# Engineering a nanobody against UPF0102 protein KKC69_03810

The target is the bacterial UPF0102 protein KKC69_03810.

Target sequence: MNGTTDPPQVLGSRGERIATAFLRRKGYQILETGFRFGRGEIDIIARDGEYLVFVEVKTRSDLHYGGAEEAVDKEKRCQIRKVALGYLYRLHGALPFCRFDVVAVSSDSRSNRYNVRHFPNAFE

Starting nanobody, numbered sequentially along the chain: QVQLQESGGGSVQPGGSLTLSCAASGYTYDPDQMGWFRQAPGKENEGVAAIRVSDGRTTYADSVKGRFTISRDNAKDTVYLRMNSLKPEDTAIYYCASLVMGSNPNEGDLYWGQGTQVTVSS

The predicted pose of the binder on its target:
């Protein structure tokens, strides 16, 4: 039976939907998904109390997590910061406290289970 | 292991109604949240509705608010999606999802069903 059924393919938006559901369950208010500014994009923008949280969603299709799953390379961090500034530029009033998080979503290709790990303050 | 089985999909004319069911089976931990998402051909996955098991709080996508109702059977691990006033744009494969939070609040598992087709056409 399992050998005749391919697992669902992981789409970029599926990982983002899983991360969104997880953050909502933690009590975050989801403000935007897929926010674009210039040539960059932030996967999720959310509010956690007084924090405005910019979230990078990482998806992996393997059974093992490495210690680097929360890592975001220098170029990507710079891109995310620029897009975040673009979002902040549209706001009025006092600047919020900001935070950059990672949500890692991984799957076993032979199962319907997705493991979710949230790394608050993954970079600055 | 948690398994999710959707049922109740089918074809209906615009304005019609359907109720989807999702039964969890096997021995497992109680879920923290259950919900539905959908995928239309060539489109991204869209969250539809979710219900928090502990207190019954519900959330809905703007596109379905007022037309769809999520509920859970108190006696069973079954969640329902009542879909009223169906439109052609509601045509999609509907997937049940179940979120189990770990003891570490930064970790969890999400289980994803096989899907049931809903088709709304004149």
């Amino acid at each position: 039976m399992n050998g005749t059924t391919d697992p669902p393919q992981v789409l970029g938006s599926r990982g983002e939907r899983i991360a969104t559901a997880f953050l909502r369950r933690k009590g975050y208010q989801i403000l935007e998904t897929g926010f674009r500014f210039g040539r960059g994009e932030i996967d999720i923008i959310a509010r956690d109390g007084e924090y405005l949280v910019f979230v990078e969603v990482k998806t992996r299709s393997d059974l093992h997590y490495g210690g680097a799953e929360e890592a975001v390379d220098k170029e990507k961090r710079c891109q995310i910061r620029k897009v975040a500034l673009g979002y902040l530029y549209r706001l009025h009033g006092a600047l919020p406290f900001c935070r950059f998080d990672v949500v890692a979503v991984s799957s076993d290709s032979r199962s319907n289970r997705y493991n979710v790990r949230h790394f608050p303050n993954a970079f600055e | 292991q948690v398994q999710l089985q959707e049922s109740g999909g089918g074809s209906v004319q615009p304005g019609g109604s359907l109720t989807l069911s999702c039964a969890a089976s096997g021995y497992t931990y109680d879920p923290d949240q259950m919900g539905w998402f959908r995928q239309a051909p060539g489109k991204e996955n869209e969250g539809v509705a979710a219900i928090r098991v502990s207190d019954g709080r519900t959330t809905y996508a703007d596109s379905v608010k007022g037309r769809f109702t999520i509920s859970r059977d108190n006696a069973k691990d079954t969640v329902y999606l009542r879909m009223n006033s169906l439109k052609p744009e509601d045509t999609a494969i509907y997937y049940c999802a179940s979120l189990v939070m770990g003891s570490n609040p930064n970790e969890g598992d999400l289980y994803w069903g096989q899907g049931t087709q809903v088709t709304v056409s004149s």

All structures and outcomes described here are computed predictions, and none has been measured in an experiment.

## 1. R52W

If R52W, in the binder's CDR2, is tested, it is expected to come out behind the starting design, the first incumbent. Binder R52 lies close to R25 on a target helix, bringing like charges together. Tryptophan removes that repulsion and rests against R25, but elsewhere binder W112 loses contact with target R14. The local relief may be outweighed by the cost of accommodating a bulky ring, and R52 stays.

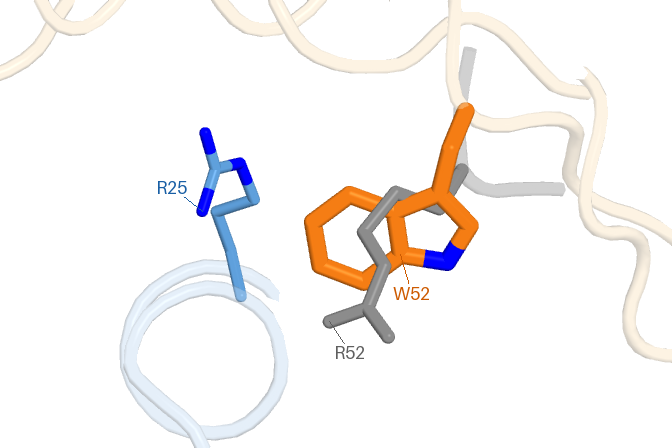
R52W beside target R25, with the old side chain in gray, the new one in orange and the target in blue. Throughout, dashed lines are the polar contacts of just the one model drawn; a bond that most other predictions lack is treated as absent in the text.

## 2. Q33Y

Against the incumbent, Q33Y in CDR1 is predicted to make the nanobody a far poorer binder. Glutamine and tyrosine both lie against target R25, and the mutant even loses the close approach of binder R52 to that arginine. These contacts do not explain so large a decline. The substitution is dropped.

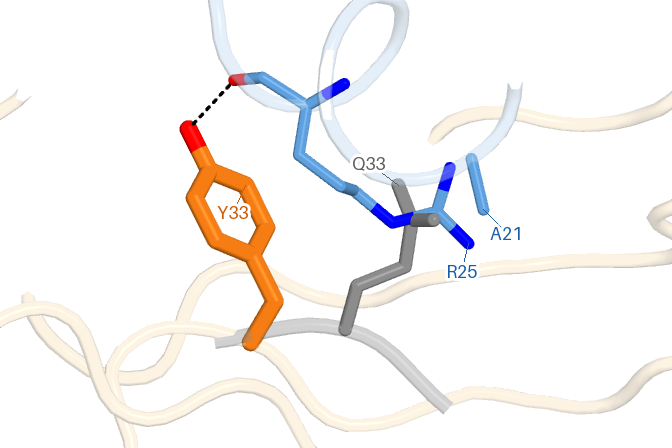
Q33Y with target A21 and R25.

## 3. Y111S

According to the structural model, Y111S in CDR3 greatly decreases binding to the target. Binder Y111 leans on target N112 and R113, where a loop leads into a strand, whereas the serine mutant cannot be placed reliably on the target. An aromatic ring offers these side chains a broad surface, which serine is probably too small to replace. Y111 is kept.

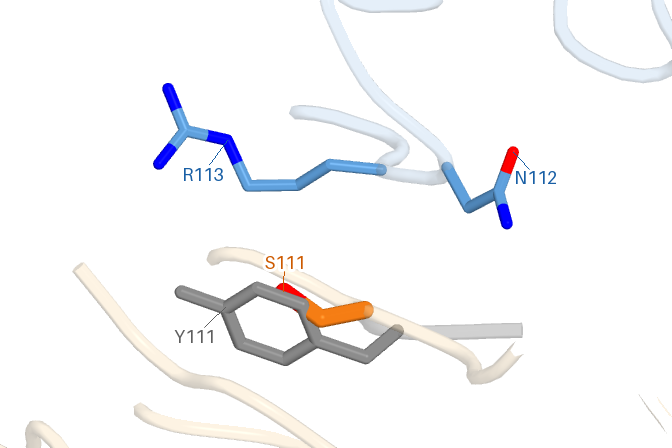
Y111S with target N112 and R113.

## 4. Q33L

Predicted binding strength for the Q33L mutant is far lower than for the incumbent. Glutamine contacts target R25, but with leucine the complex has no dependable arrangement. Leucine and tyrosine differ in shape, yet both are more hydrophobic than glutamine, which suggests that this site beside a charged residue prefers a compact polar group. The incumbent is unchanged.

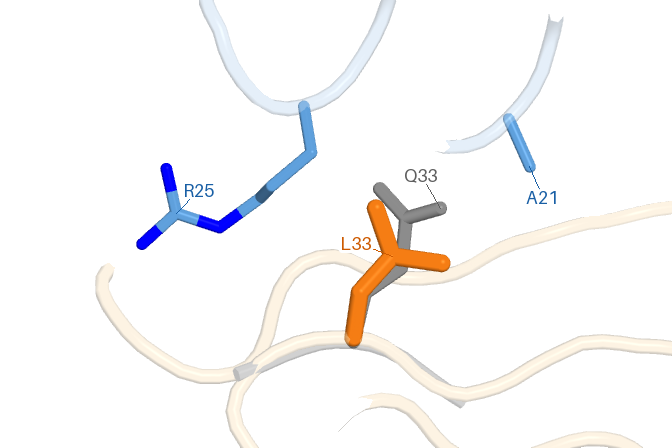
Q33L laid onto the earlier design's pose, with target A21 and R25.

## 5. N106S and D109L

Pairing N106S with D109L in CDR3 probably gives a much worse binder, the prediction indicates. Binder N106 hydrogen-bonds to target K26, pairs its backbone with target H118, and nestles against H118 and P120. Binder D109 forms a salt bridge with target R113 and a hydrogen bond with target N115.

The mutant has no trustworthy binding geometry. Serine shortens one polar side chain and leucine removes the other's charge, so either could be responsible. Neither is carried forward.

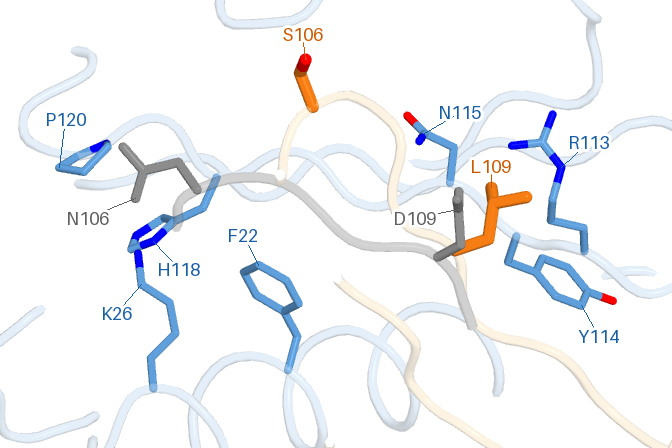
N106S and D109L laid onto the earlier design's pose, with target F22, K26, R113, Y114, N115, H118 and P120.

## 6. E107F and L110F

The binder with E107F and L110F, both in CDR3, is predicted to be comparable to the incumbent. At binder position 107, phenylalanine still lies along target R117 but gives up glutamate's salt bridge to it. At position 110, phenylalanine retains the contact with target I18 and the backbone hydrogen bond to target Y114, and also reaches target A21. Binder framework residue E44 gains a salt bridge with target R17.

A gain may be cancelling a loss, or both substitutions may be nearly neutral; this mutant alone cannot distinguish the two. The starting design remains the incumbent.

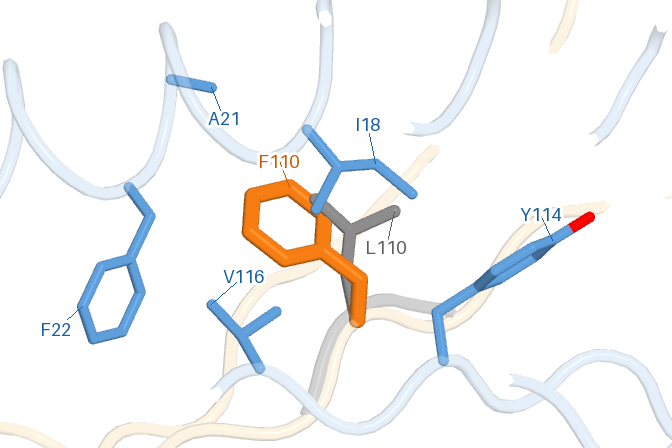
L110F with target I18, A21, F22, Y114 and V116.

## 7. E107K and G108M

If E107K and G108M are tested together in CDR3, the mutant is expected to fall far behind the incumbent. Binder E107 pairs its charge with target R117, while binder G108 makes a backbone hydrogen bond to V116 on the same target strand. The mutant finds no convincing placement. Lysine may repel R117, and methionine may crowd a site occupied by glycine, but their effects cannot be separated. Both are discarded.

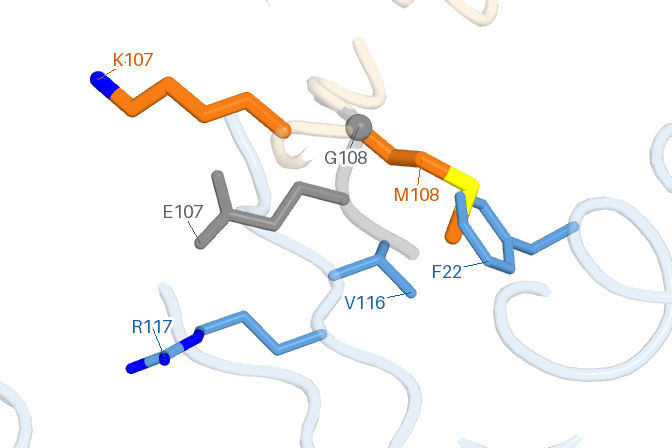
E107K and G108M laid onto the earlier design's pose, with target F22, V116 and R117.

## 8. L110D

Against the incumbent, L110D is predicted to leave a much poorer binder. Leucine sits against target I18 while its backbone bonds to target Y114; with aspartate, the binder's position becomes uncertain. A carboxylate pressed against isoleucine would shed water without gaining a polar partner, a plausible reason for the decline. Aspartate is not adopted.

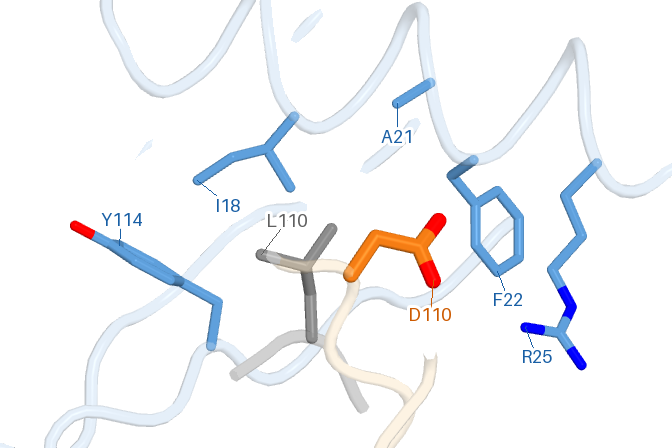
L110D with target I18, A21, F22, R25 and Y114.

## 9. G108A

According to the structural model, G108A increases binding to the target. Alanine preserves glycine's backbone hydrogen bond to target V116 and adds a contact with F22 on the target helix. Its methyl group probably fills a small hydrophobic space, and alanine's more restricted backbone may also lower the cost of ordering CDR3. The G108A mutant becomes the incumbent.

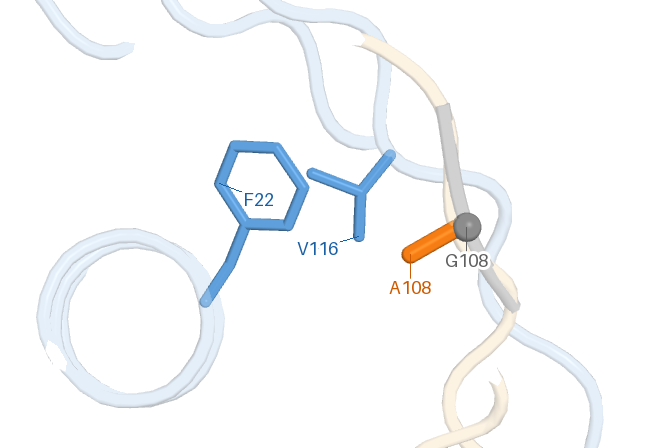
G108A with target F22 and V116.

## 10. N106S

Computed binding strength for N106S is far lower than for the new incumbent. Asparagine engages target K26, H118 and P120, whereas the serine mutant has no well-defined bound position. Serine could in principle make the same backbone bond to H118, so the likelier problem is a side chain too short to reach K26 and fill the site.

N106S could therefore have been enough to cause the decline in mutant 5, leaving the effect of D109L unknown. N106 is retained.

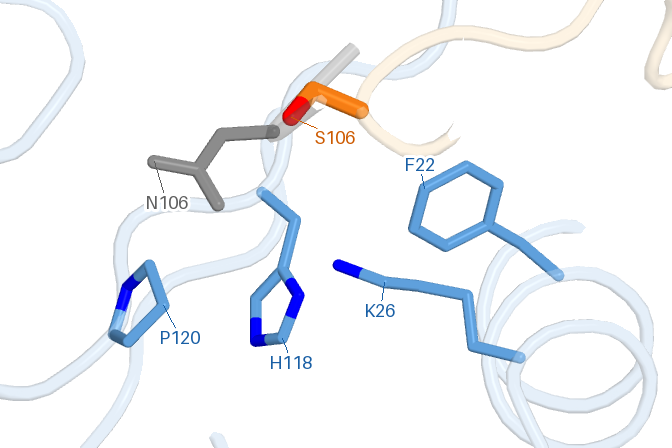
N106S with target F22, K26, H118 and P120.

## 11. L110F

L110F, now without E107F, is predicted to give a better binder. Like leucine, phenylalanine touches target I18 and bonds through its backbone to target Y114, while binder framework residue N45 stops resting against target R17. The ring may suit this hydrophobic surface, but no new contact accounts for the gain.

The contrast with mutant 6 hints that E107F carries a cost, although the background now also includes G108A. The incumbent becomes the design with G108A and L110F.

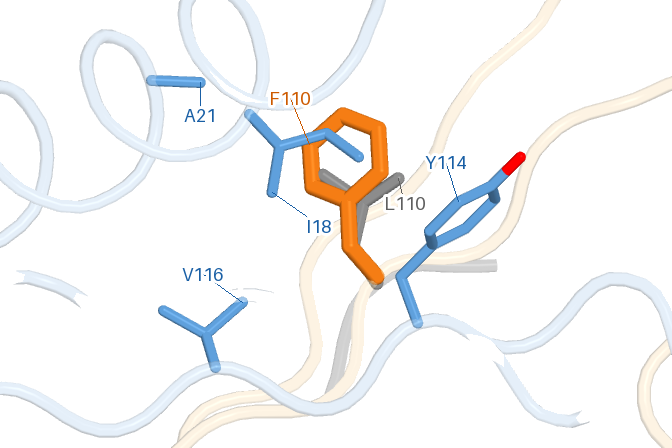
L110F with target I18, A21, Y114 and V116.

## 12. F110V

The binder with F110V is modelled as comparable to the incumbent. Valine maintains the contact with target I18 and the backbone bond to target Y114. Elsewhere, binder L99 gains a contact with target F22, and binder Y111 loses one with target N112.

Since a small branched residue does about as well as an aromatic ring, and aspartate fares badly, hydrophobic character seems to matter more here than size. With no clear gain from valine, F110 stays.

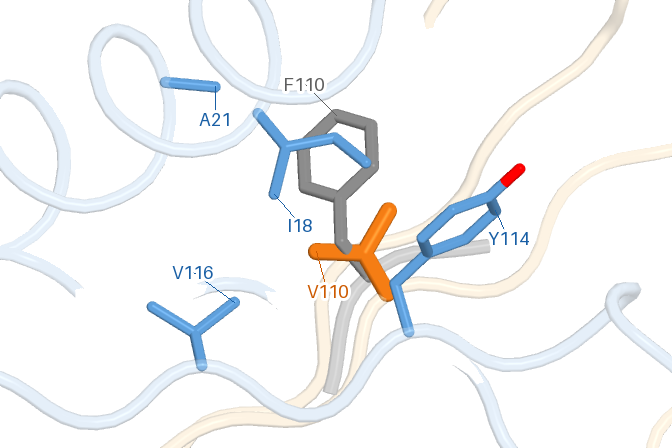
F110V with target I18, A21, Y114 and V116.

## 13. D32W

If D32W in CDR1 is tested, it is predicted to finish far behind the incumbent. Binder D32 lies against target R25 and forms a salt bridge with it, and the tryptophan mutant yields no reliable complex. Loss of the negative charge, added bulk or both may be responsible. D32 is kept.

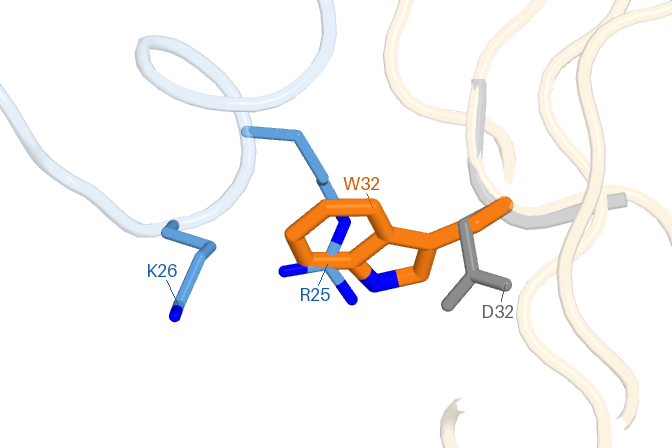
D32W laid onto the earlier design's pose, with target R25 and K26.

## 14. Y111A

Against the incumbent, Y111A is predicted to make a far poorer binder. Alanine only grazes target N112 and R113, where tyrosine sits snugly, and the binder shifts on the target. In its framework, F37 loses contact with target R17, N45 loses its backbone hydrogen bond to R17, and W112 parts from target R14.

Together with Y111S, this suggests that the large side chain helps set the orientation of the whole nanobody. The incumbent keeps Y111.

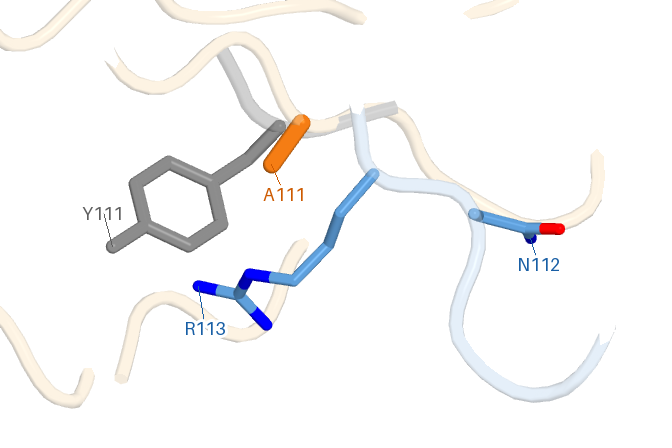
Y111A with target N112 and R113, with the old binder laid onto the new pose.

## 15. Q33D and S103P

According to the structural model, Q33D in CDR1 combined with S103P in CDR3 increases binding to the target. In the incumbent, Q33 only brushes target R25. Aspartate settles against that arginine and forms a salt bridge alongside the one from binder D32, and binder N45 regains its packing against target R17. Neither serine nor proline at position 103 holds a consistent target contact.

The new salt bridge is the most visible explanation and fits the poor results of tyrosine and leucine at position 33. Proline might also help by stiffening CDR3, however, so the credit belongs to the pair. Both are carried forward.

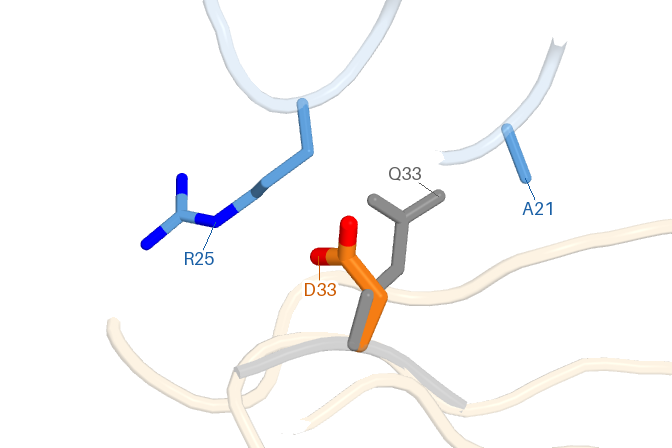
Q33D with target A21 and R25.

## The resulting design and what the target wants

The best design carries Q33D, S103P, G108A and L110F. It is predicted to bind far better than the starting nanobody, and its interface is modelled with confidence.

Final sequence: QVQLQESGGGSVQPGGSLTLSCAASGYTYDPDDMGWFRQAPGKENEGVAAIRVSDGRTTYADSVKGRFTISRDNAKDTVYLRMNSLKPEDTAIYYCASLVMGPNPNEADFYWGQGTQVTVSS

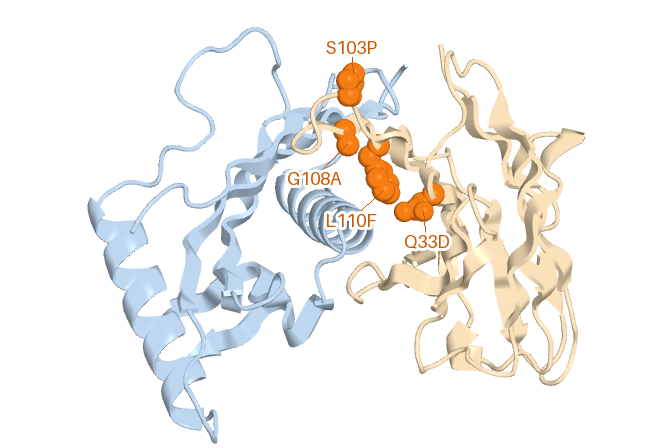
The final complex, with the target in pale blue, the binder in pale orange and the side chains that differ from the start as orange spheres.

The predictions favor a CDR3 that runs along the target strand, with the backbones of binder residues 106, 108 and 110 bonded to target H118, V116 and Y114. Binder framework residue W112 extends this pairing to target N112. Along that stretch, the favored side chains are asparagine at 106, a small alanine at 108 facing target F22, a hydrophobic residue such as phenylalanine or valine at 110 facing target I18, and tyrosine at 111. Binder D109 complements target R113, although its contribution is never isolated.

On the helical side, the predictions favor acidic residues at binder positions 32 and 33 around target R25, with D33 assessed only alongside P103. Binder L99 and M101 add nonpolar contact with that arginine, while framework F37 and N45 meet target R17.

The predictions argue against bulky or hydrophobic replacements at binder positions 32, 33 and 52, shorter side chains at 106 and 111, a negative charge at 110, and the combination of lysine at 107 with methionine at 108.